The starting design was a 79-residue minibinder set against a DUF5615 family PIN-like protein from an uncultured Jannaschia species.

Target: MKLLFDQNLGHRLPLRLADLFPGSTQVRLIDLDRAPDTDIWENAAQEGFAIATRDVDLAEIATLRGAPPLVVWLRGGNSSTAAVEAALRARYVDIVAAEESGAACVEVWW

Starting design: QVKEKISKNKTASLYVRLKRKGKNLYARVYFEVLRKGDKRPIIFIMNRQRIKSKKSYKRFLKKLIKIFYKFVKSIAKRQ

Predicted starting complex, target first:
């Protein structure tokens, strides 16, 4: 499965996580960094991404509209690239299960 | 609430909460996985369901339980 990282997450995350999440990118790299949340949502559904975000607004869209796409809602306080990478690696099994079960959102804490 | 012990170190739970929004009634659906040693469960927010009648709600619950056990199998495969 592949992730679309929002603009507030490190731009190196797609490369650092390519072993687990091949084909991932960041909204800045596809010119969506200034797009409305609904455009980001629609692009992710269209291109087969799950969305990785810290933004409650994207998680709320997921709750109201349902899957797809899956929103991986990153709720940890430490937003460094290393902390986000570690959290996604630690919860990889759960994130895959969320996508397979058709979940709208999975909350990841650290 | 339906609770399923996956292993001695993992428990999965299914929760349904009914919420009114205007004149509409919705079932909000959550799966949770609690692993031994974790302080809090991992929360999975499933697609919500509009509830139109008692019959449609009962039908929805039967379908939801099947989805939940498929989810439990998926979690069990991966540790």
């Amino acid at each position: 499965m592949k992730l679309l990282f929002d603009q507030n997450l490190g731009h190196r995350l797609p490369l650092r996580l390519a072993d687990l999440f091949p084909g991932s990118t960041q909204v800045r790299l596809i010119d969506l960094d200034r797009a409305p949340d609904t455009d980001i949502w629609e692009n992710a559904a269209q291109e087969g991404f799950a969305i990785a975000t810290r933004d409650v607004d994207l998680a709320e869209i997921a709750t109201l509209r349902g899957a797809p796409p899956l929103v991986v809602w990153l709720r940890g306080g430490n937003s460094s690239t290393a902390a986000v990478e570690a959290a996604l690696r630690a919860r990889y099994v759960d994130i895959v299960a969320a996508e397979e079960s058709g979940a709208a959102c999975v909350e990841v804490w650290w | 609430q339906v609770k399923e012990k996956i292993s001695k170190n993992k428990t999965a739970s299914l929760y349904v909460r009914l919420k009114r929004k205007g004149k509409n009634l919705y079932a909000r659906v959550y799966f949770e996985v609690l692993r031994k040693g974790d302080k809090r469960p991992i929360i999975f927010i499933m697609n919500r369901q509009r509830i139109k009648s008692k019959k449609s709600y009962k039908r929805f619950l039967k379908k939801l339980i099947k989805i939940f056990y498929k989810f439990v199998k998926s979690i069990a495969k991966r540790q």

Every structure, gain, loss and unchanged result described here was estimated by computation, not measured.

The binder's fourth strand paired with a target strand, joining the backbone of binder Ile43 and Ile45 to that of target Ala104, Cys105 and Glu107. Binder Phe44 and the binder's helix lay against the target's helical stretch from Arg91 to Ser101, while the loop after the fourth strand reached target Leu64, Gly66 and Ala67. Each mutant was made from the working design, the best so far, and its edits were kept only if predicted binding improved.

## Mutant 1: R28Q

Binder Arg28, on the third strand, only grazed target Thr63. With R28Q, the mutant was predicted to match the working design. Glutamine grazed the same threonine, suggesting that arginine's charge added little at this edge.

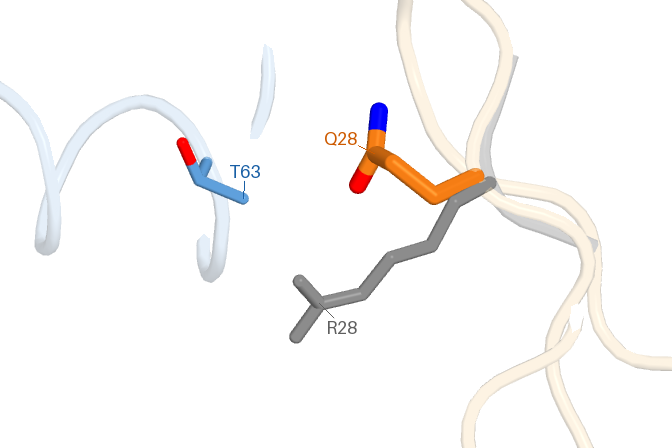
R28Q beside target Thr63, with the old side chain gray, the new one orange and the target blue. Throughout, dashed lines are the polar contacts of just the one model drawn; a bond that most other predictions lack is treated as absent in the text.

## Mutant 2: D38Y+F71M

Binder Asp38, in a loop, formed a salt bridge with target Arg91, and Phe71, in the binder's helix, rested on target Ser101. Computed binding for D38Y+F71M was far weaker. The mutant could not be placed reliably, so its contacts were unknown. Losing either the charge pair or the helix's aromatic ring could have been responsible.

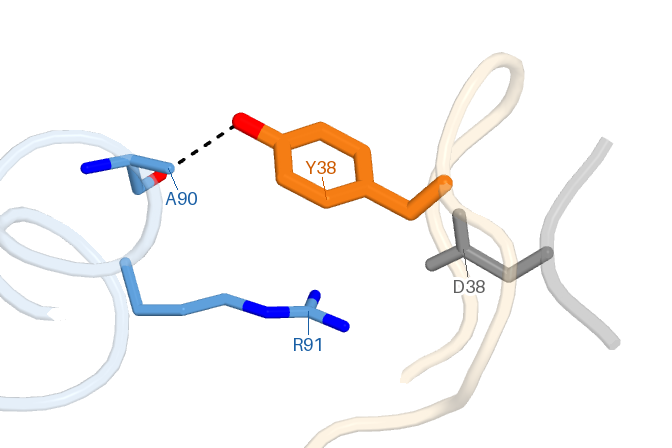
D38Y with target Ala90 and Arg91.

## Mutant 3: I45D

Binder Ile45 made backbone hydrogen bonds to target Ala104 and Cys105 and leaned on the cysteine. Given I45D, the binder was expected to bind worse. The strand pairing survived, but aspartate brought a negative charge close to target Glu107, and the next two binder residues each lost a contact. Repulsion and the loss of hydrophobic surface probably outweighed a new backbone bond from binder Arg48 to target Thr63.

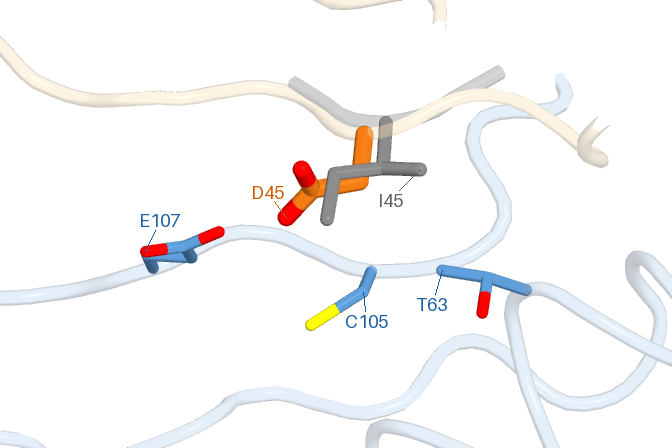
I45D with target Thr63, Cys105 and Glu107.

## Mutant 4: M46Y+N47P

In the binder's loop, Met46 touched target Ser101 and Ala103, while Asn47 touched target Gly66 and hydrogen-bonded to the Ala67 backbone. In the models, M46Y+N47P underperformed the working design. Tyrosine added a hydrogen bond to Ser101 and contact with target Gly102, and proline met target Gly66 and Ala104. The Ala67 bond disappeared, as did one from binder Ser74 to target Glu100. A bulkier, stiffer loop may have fitted less well, though neither edit was tested alone.

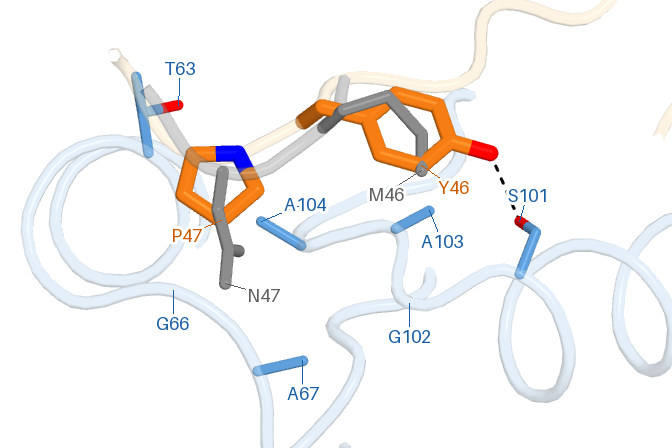
M46Y+N47P with target Gly66, Ala67 and Ser101 through Ala104.

## Mutant 5: V2I

Binder Val2, on the first strand, had no lasting contact with the target. V2I left predicted binding neither stronger nor weaker. Isoleucine also stayed clear, so its extra carbon presumably had nothing to offer the interface.

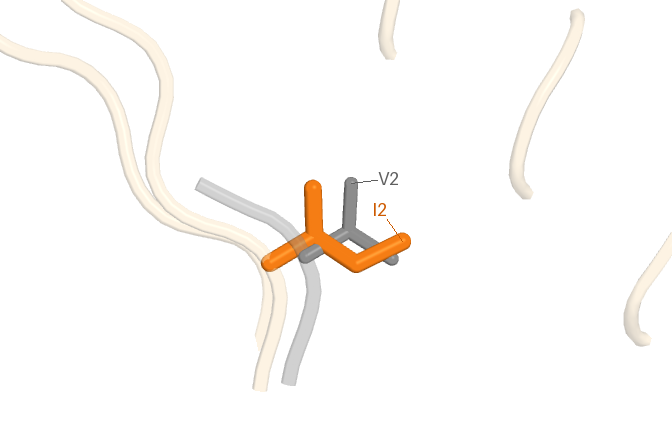
V2I, with no target residue near enough to draw.

## Mutant 6: K21E

Binder Lys21, on the second strand, lightly brushed target Leu64. With K21E, the mutant was predicted to outperform the working design, and the edit was kept. Glutamate still only brushed Leu64, while binder Arg28 settled against target Thr63 and binder Ser74 lost its hydrogen bond to target Glu100. These contacts did not clearly explain the gain. Reversing the charge may have eased repulsion within a binder rich in lysine and arginine.

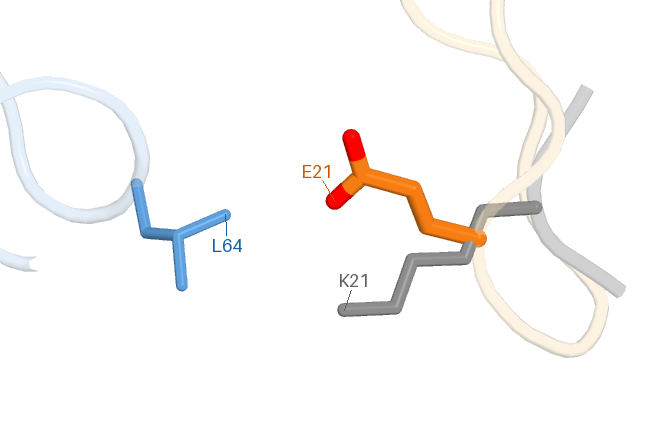
K21E beside target Leu64.

## Mutant 7: I42T+S74F

Binder Ile42, on the fourth strand, lay against target Arg91 and Asp94, and Ser74, in the binder's helix, now scarcely reached target Glu100. Computed binding for I42T+S74F was tighter, and both edits joined K21E in the working design.

Threonine gave up Arg91 but hydrogen-bonded to Asp94, and phenylalanine covered target Val96, Ala97 and Glu100. Binder Asn47 and Phe71 gained packing against target Ala67 and Ala97, respectively, although binder Arg28 drew back from target Thr63 and binder Arg78 lost its salt bridge to Glu100. A hydroxyl beside a carboxylate and a ring over a largely nonpolar patch were both plausible benefits, but their shares could not be separated.

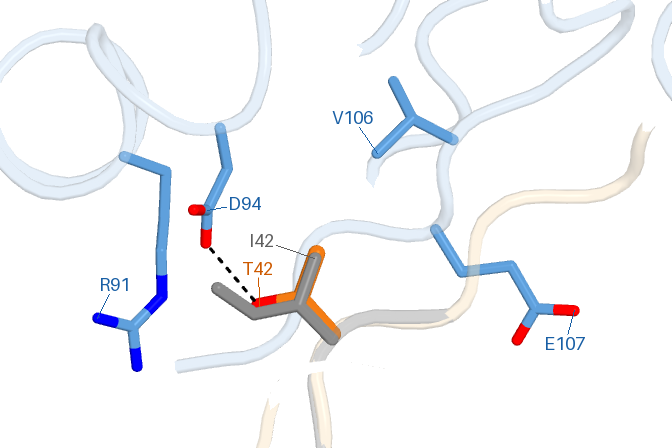
I42T with target Arg91, Asp94, Val106 and Glu107.

## Mutant 8: R28Q+F44Y

Binder Arg28 skimmed target Thr63 and Leu64, while binder Phe44 sat between the target's helix and strand, against Asp94, Ala98 and Val106. Given R28Q+F44Y, the binder was expected to bind worse. Glutamine skimmed only Thr63, and tyrosine kept the ring's contacts while adding a hydrogen bond to Asp94. Because R28Q had been neutral earlier, the tyrosine was the likelier cause.

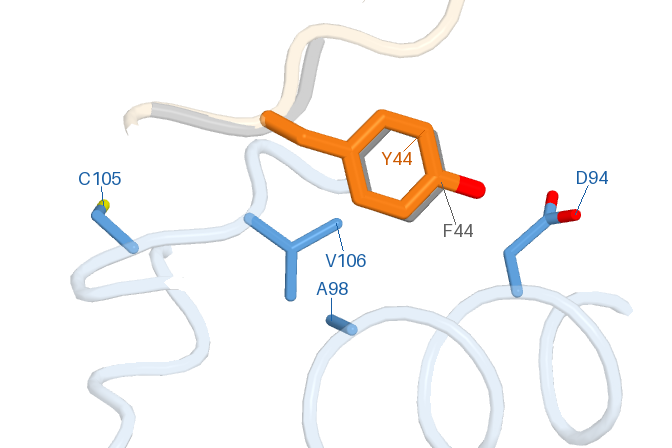
F44Y with target Asp94, Ala98, Cys105 and Val106.

## Mutant 9: R40H

Binder Arg40, in a loop, rested on target Trp109. The R40H mutant performed like the working design in the models. Histidine kept that contact, although binder Asn47 lost its packing against target Ala67. Both side chains end in flat groups, which may explain why either suited the tryptophan.

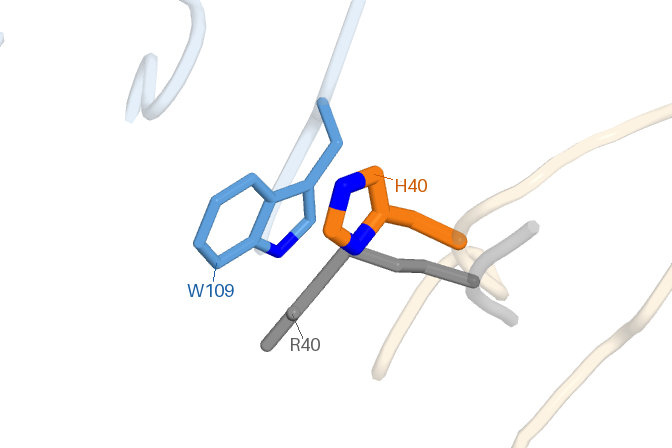
R40H beside target Trp109.

## Mutant 10: F44Y+R78S

Binder Phe44 contacted target Asp94, Ala98 and Val106, and Arg78, in the binder's tail, touched target Val93. F44Y+R78S rendered the binder less potent in predicted binding. Serine still touched Val93, and tyrosine again added a hydrogen bond to Asp94. The edit shared with mutant 8 pointed toward position 44, though the shorter serine might also have contributed.

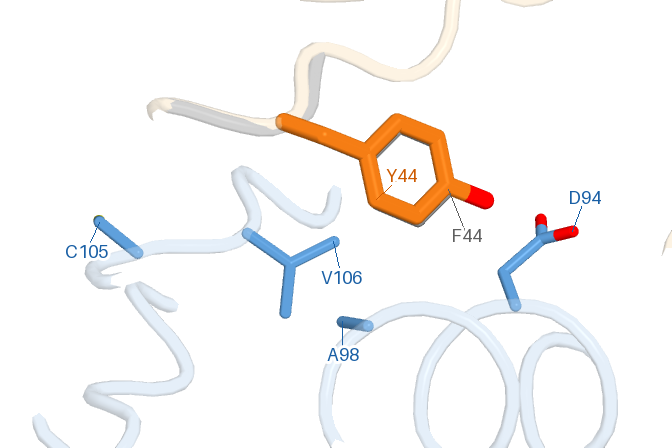
F44Y among target Asp94, Ala98, Cys105 and Val106.

## Mutant 11: I43R

Binder Ile43 lay against target Glu107 and was hydrogen-bonded to it, backbone to backbone. With I43R, the mutant was predicted to equal the working design. Arginine preserved both interactions but formed no salt bridge. The position appeared to work mainly through its backbone.

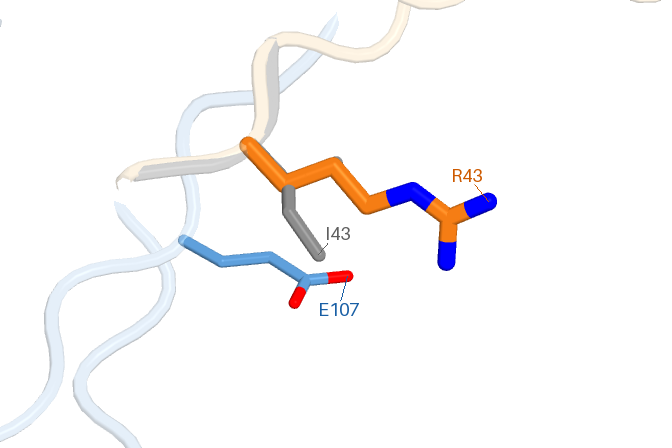
I43R beside target Glu107.

## Mutant 12: F44Y

Here binder Phe44, nestled against target Asp94, Ala98 and Val106, was edited alone. Computed binding for F44Y was weaker. Tyrosine retained the packing and hydrogen-bonded to both the side chain and backbone of Asp94, so the contacts did not explain the loss. One possibility was that fitting a hydroxyl into this partly nonpolar site, and stripping away its water, cost more than the new bonds returned.

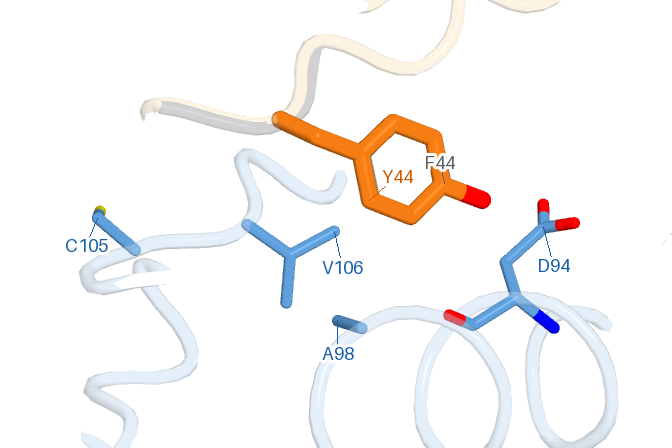
F44Y against target Asp94, Ala98, Cys105 and Val106.

## Mutant 13: Q79M

Gln79, at the binder's C terminus, made only glancing contact with target Val93. Given Q79M, the binder was expected to bind worse. Methionine found no stable partner on the target. So small a change in contact left the result unexplained, though an exposed chain end may prefer a polar residue.

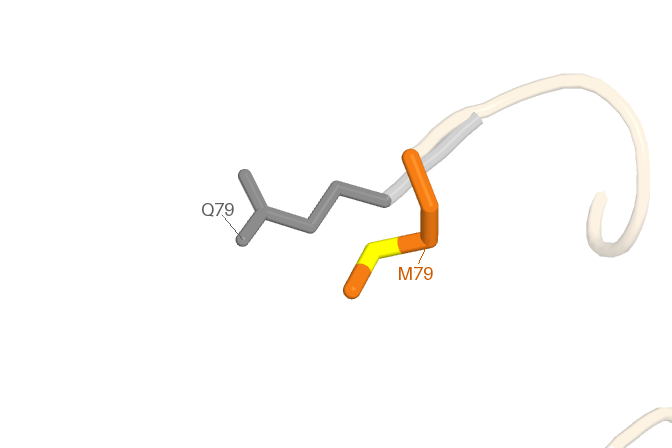
Q79M, with no target residue near enough to draw.

## Mutant 14: V2I

Binder Val2 still made no lasting target contact in the updated working design. Assessed again, V2I was predicted to perform about the same. Isoleucine remained off the interface, and a regained contact between binder Phe71 and target Ser101 brought no apparent benefit.

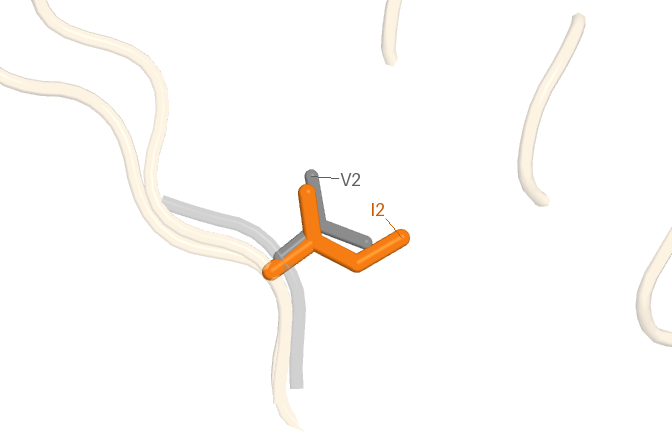
V2I, shown without any nearby target residue.

## Mutant 15: I43R+F44Y

Binder Ile43 paired with target Glu107, while neighboring Phe44 faced target Asp94, Ala98 and Val106. I43R+F44Y lowered the predicted binding strength. Those contacts persisted, and tyrosine once more bonded to Asp94. The result agreed with the single edits, suggesting that a neutral arginine did not offset an unfavorable tyrosine.

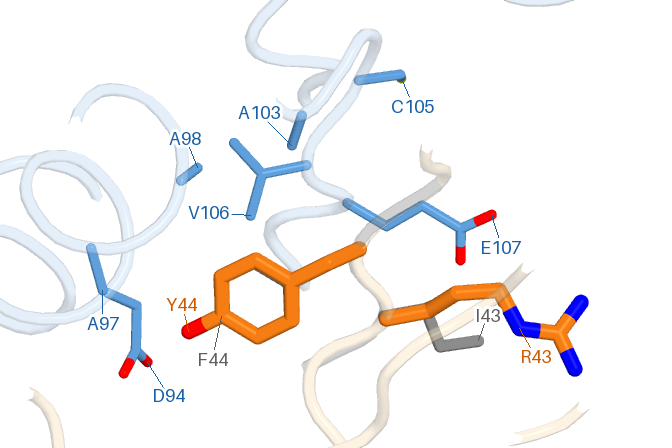
I43R+F44Y with target residues including Asp94, Ala98, Val106 and Glu107.

## Mutant 16: R48A

Binder Arg48, in a loop, lay along target Leu64 and hydrogen-bonded to its backbone. Against R48A, the working design was predicted to remain the better binder. Alanine held neither contact, probably because it lacked both arginine's reach and its side-chain hydrogen-bond donors.

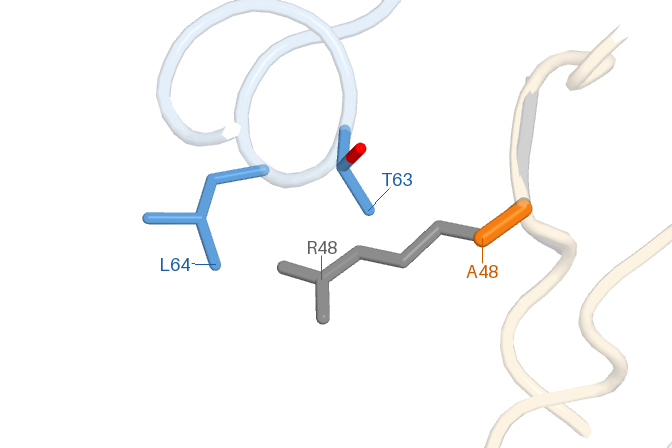
R48A with target Thr63 and Leu64.

## Mutant 17: I43M

Binder Ile43 met target Glu107 through packing and a backbone hydrogen bond. Computed binding for I43M was essentially unaltered. Methionine kept both, as arginine had, strengthening the inference that strand pairing mattered more here than side-chain identity.

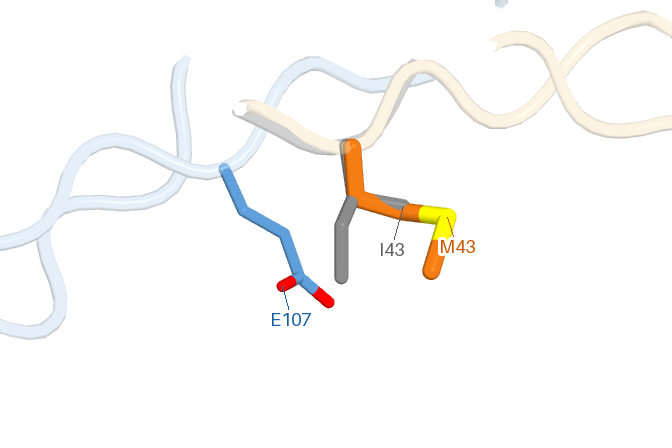
I43M beside target Glu107.

## Mutant 18: R40H+N47P

Binder Arg40 touched target Trp109, while binder Asn47 rested on target Gly66 and Ala67 and bonded to the latter's backbone. In the models, R40H+N47P performed like the working design. Histidine stayed on Trp109, but proline gave up asparagine's contacts and merely brushed target Gly102, Ala103 and Ala104. Since R40H alone was neutral, those lost contacts seemed dispensable. That cast suspicion on M46Y in mutant 4, although the working design had since changed.

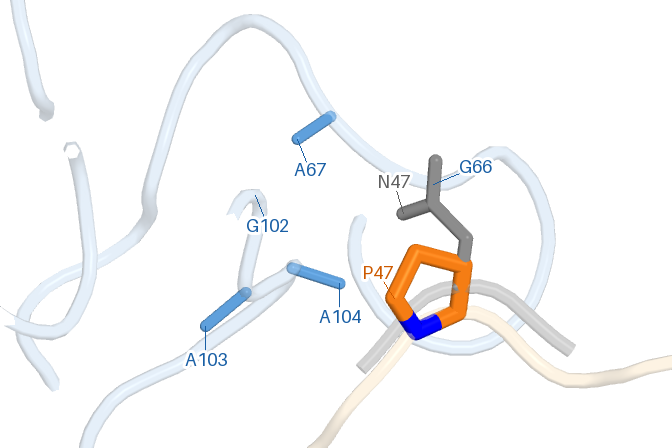
N47P with target Gly66, Ala67, Gly102, Ala103 and Ala104.

## Mutant 19: F71Y

Phe71, in the binder's helix, pressed against target Ala97. The F71Y mutant was predicted to underperform the working design by a wide margin. Tyrosine still touched Ala97, but packing shifted elsewhere. Binder Phe44 and Ile45 picked up target Ala97 and Glu107, respectively, while binder Asn47 and Arg48 lost packing against target Ala67 and Leu64. The hydroxyl may have disturbed how the binder sat, though these shifts did not fully explain so large a loss.

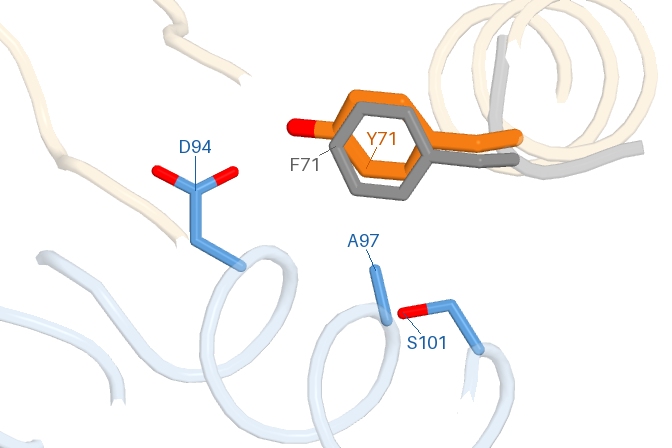
F71Y with target Asp94, Ala97 and Ser101.

## What the predictions favored

The best design overall was mutant 7, which carried K21E+I42T+S74F. It was predicted to bind better than the starting design, with a confidently modelled interface.

Final design: QVKEKISKNKTASLYVRLKREGKNLYARVYFEVLRKGDKRPTIFIMNRQRIKSKKSYKRFLKKLIKIFYKFVKFIAKRQ

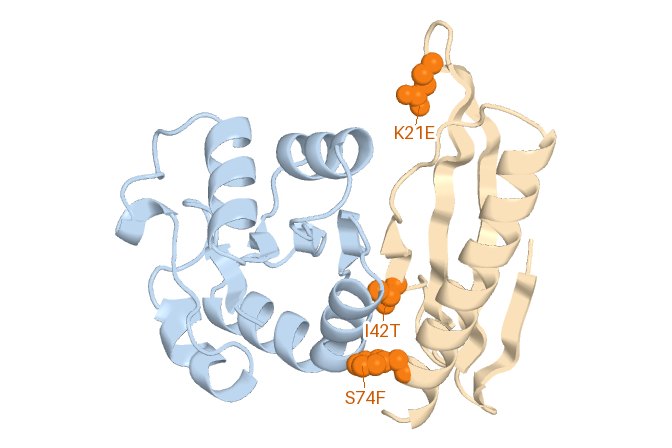
The final complex, with the target pale blue, the binder pale orange and the side chains changed by K21E+I42T+S74F as orange spheres.

The predictions favored a binder that paired its backbone at positions 43 and 45 with the target's strand and laid nonpolar side chains against the adjoining helix. Phenylalanine was preferred at binder positions 44 and 71, and isoleucine at 45. Binder Thr42, bonding to target Asp94, and binder Phe74, covering target Val96 and Ala97, were favored as a pair. At the edges, the models preferred a long hydrogen-bond donor at binder position 48 to reach target Leu64 and, for less clear reasons, glutamate at 21 and glutamine at 79. Binder Asp38 and Met46 seemed worth preserving, though neither was edited alone.

Binder positions 2, 28, 40 and 43, and probably 47, tolerated the replacements tried. The predictions argued against putting a negative charge at binder position 45 near target Glu107, trimming binder Arg48 to alanine, or adding a hydroxyl to binder Phe44 or, especially, Phe71.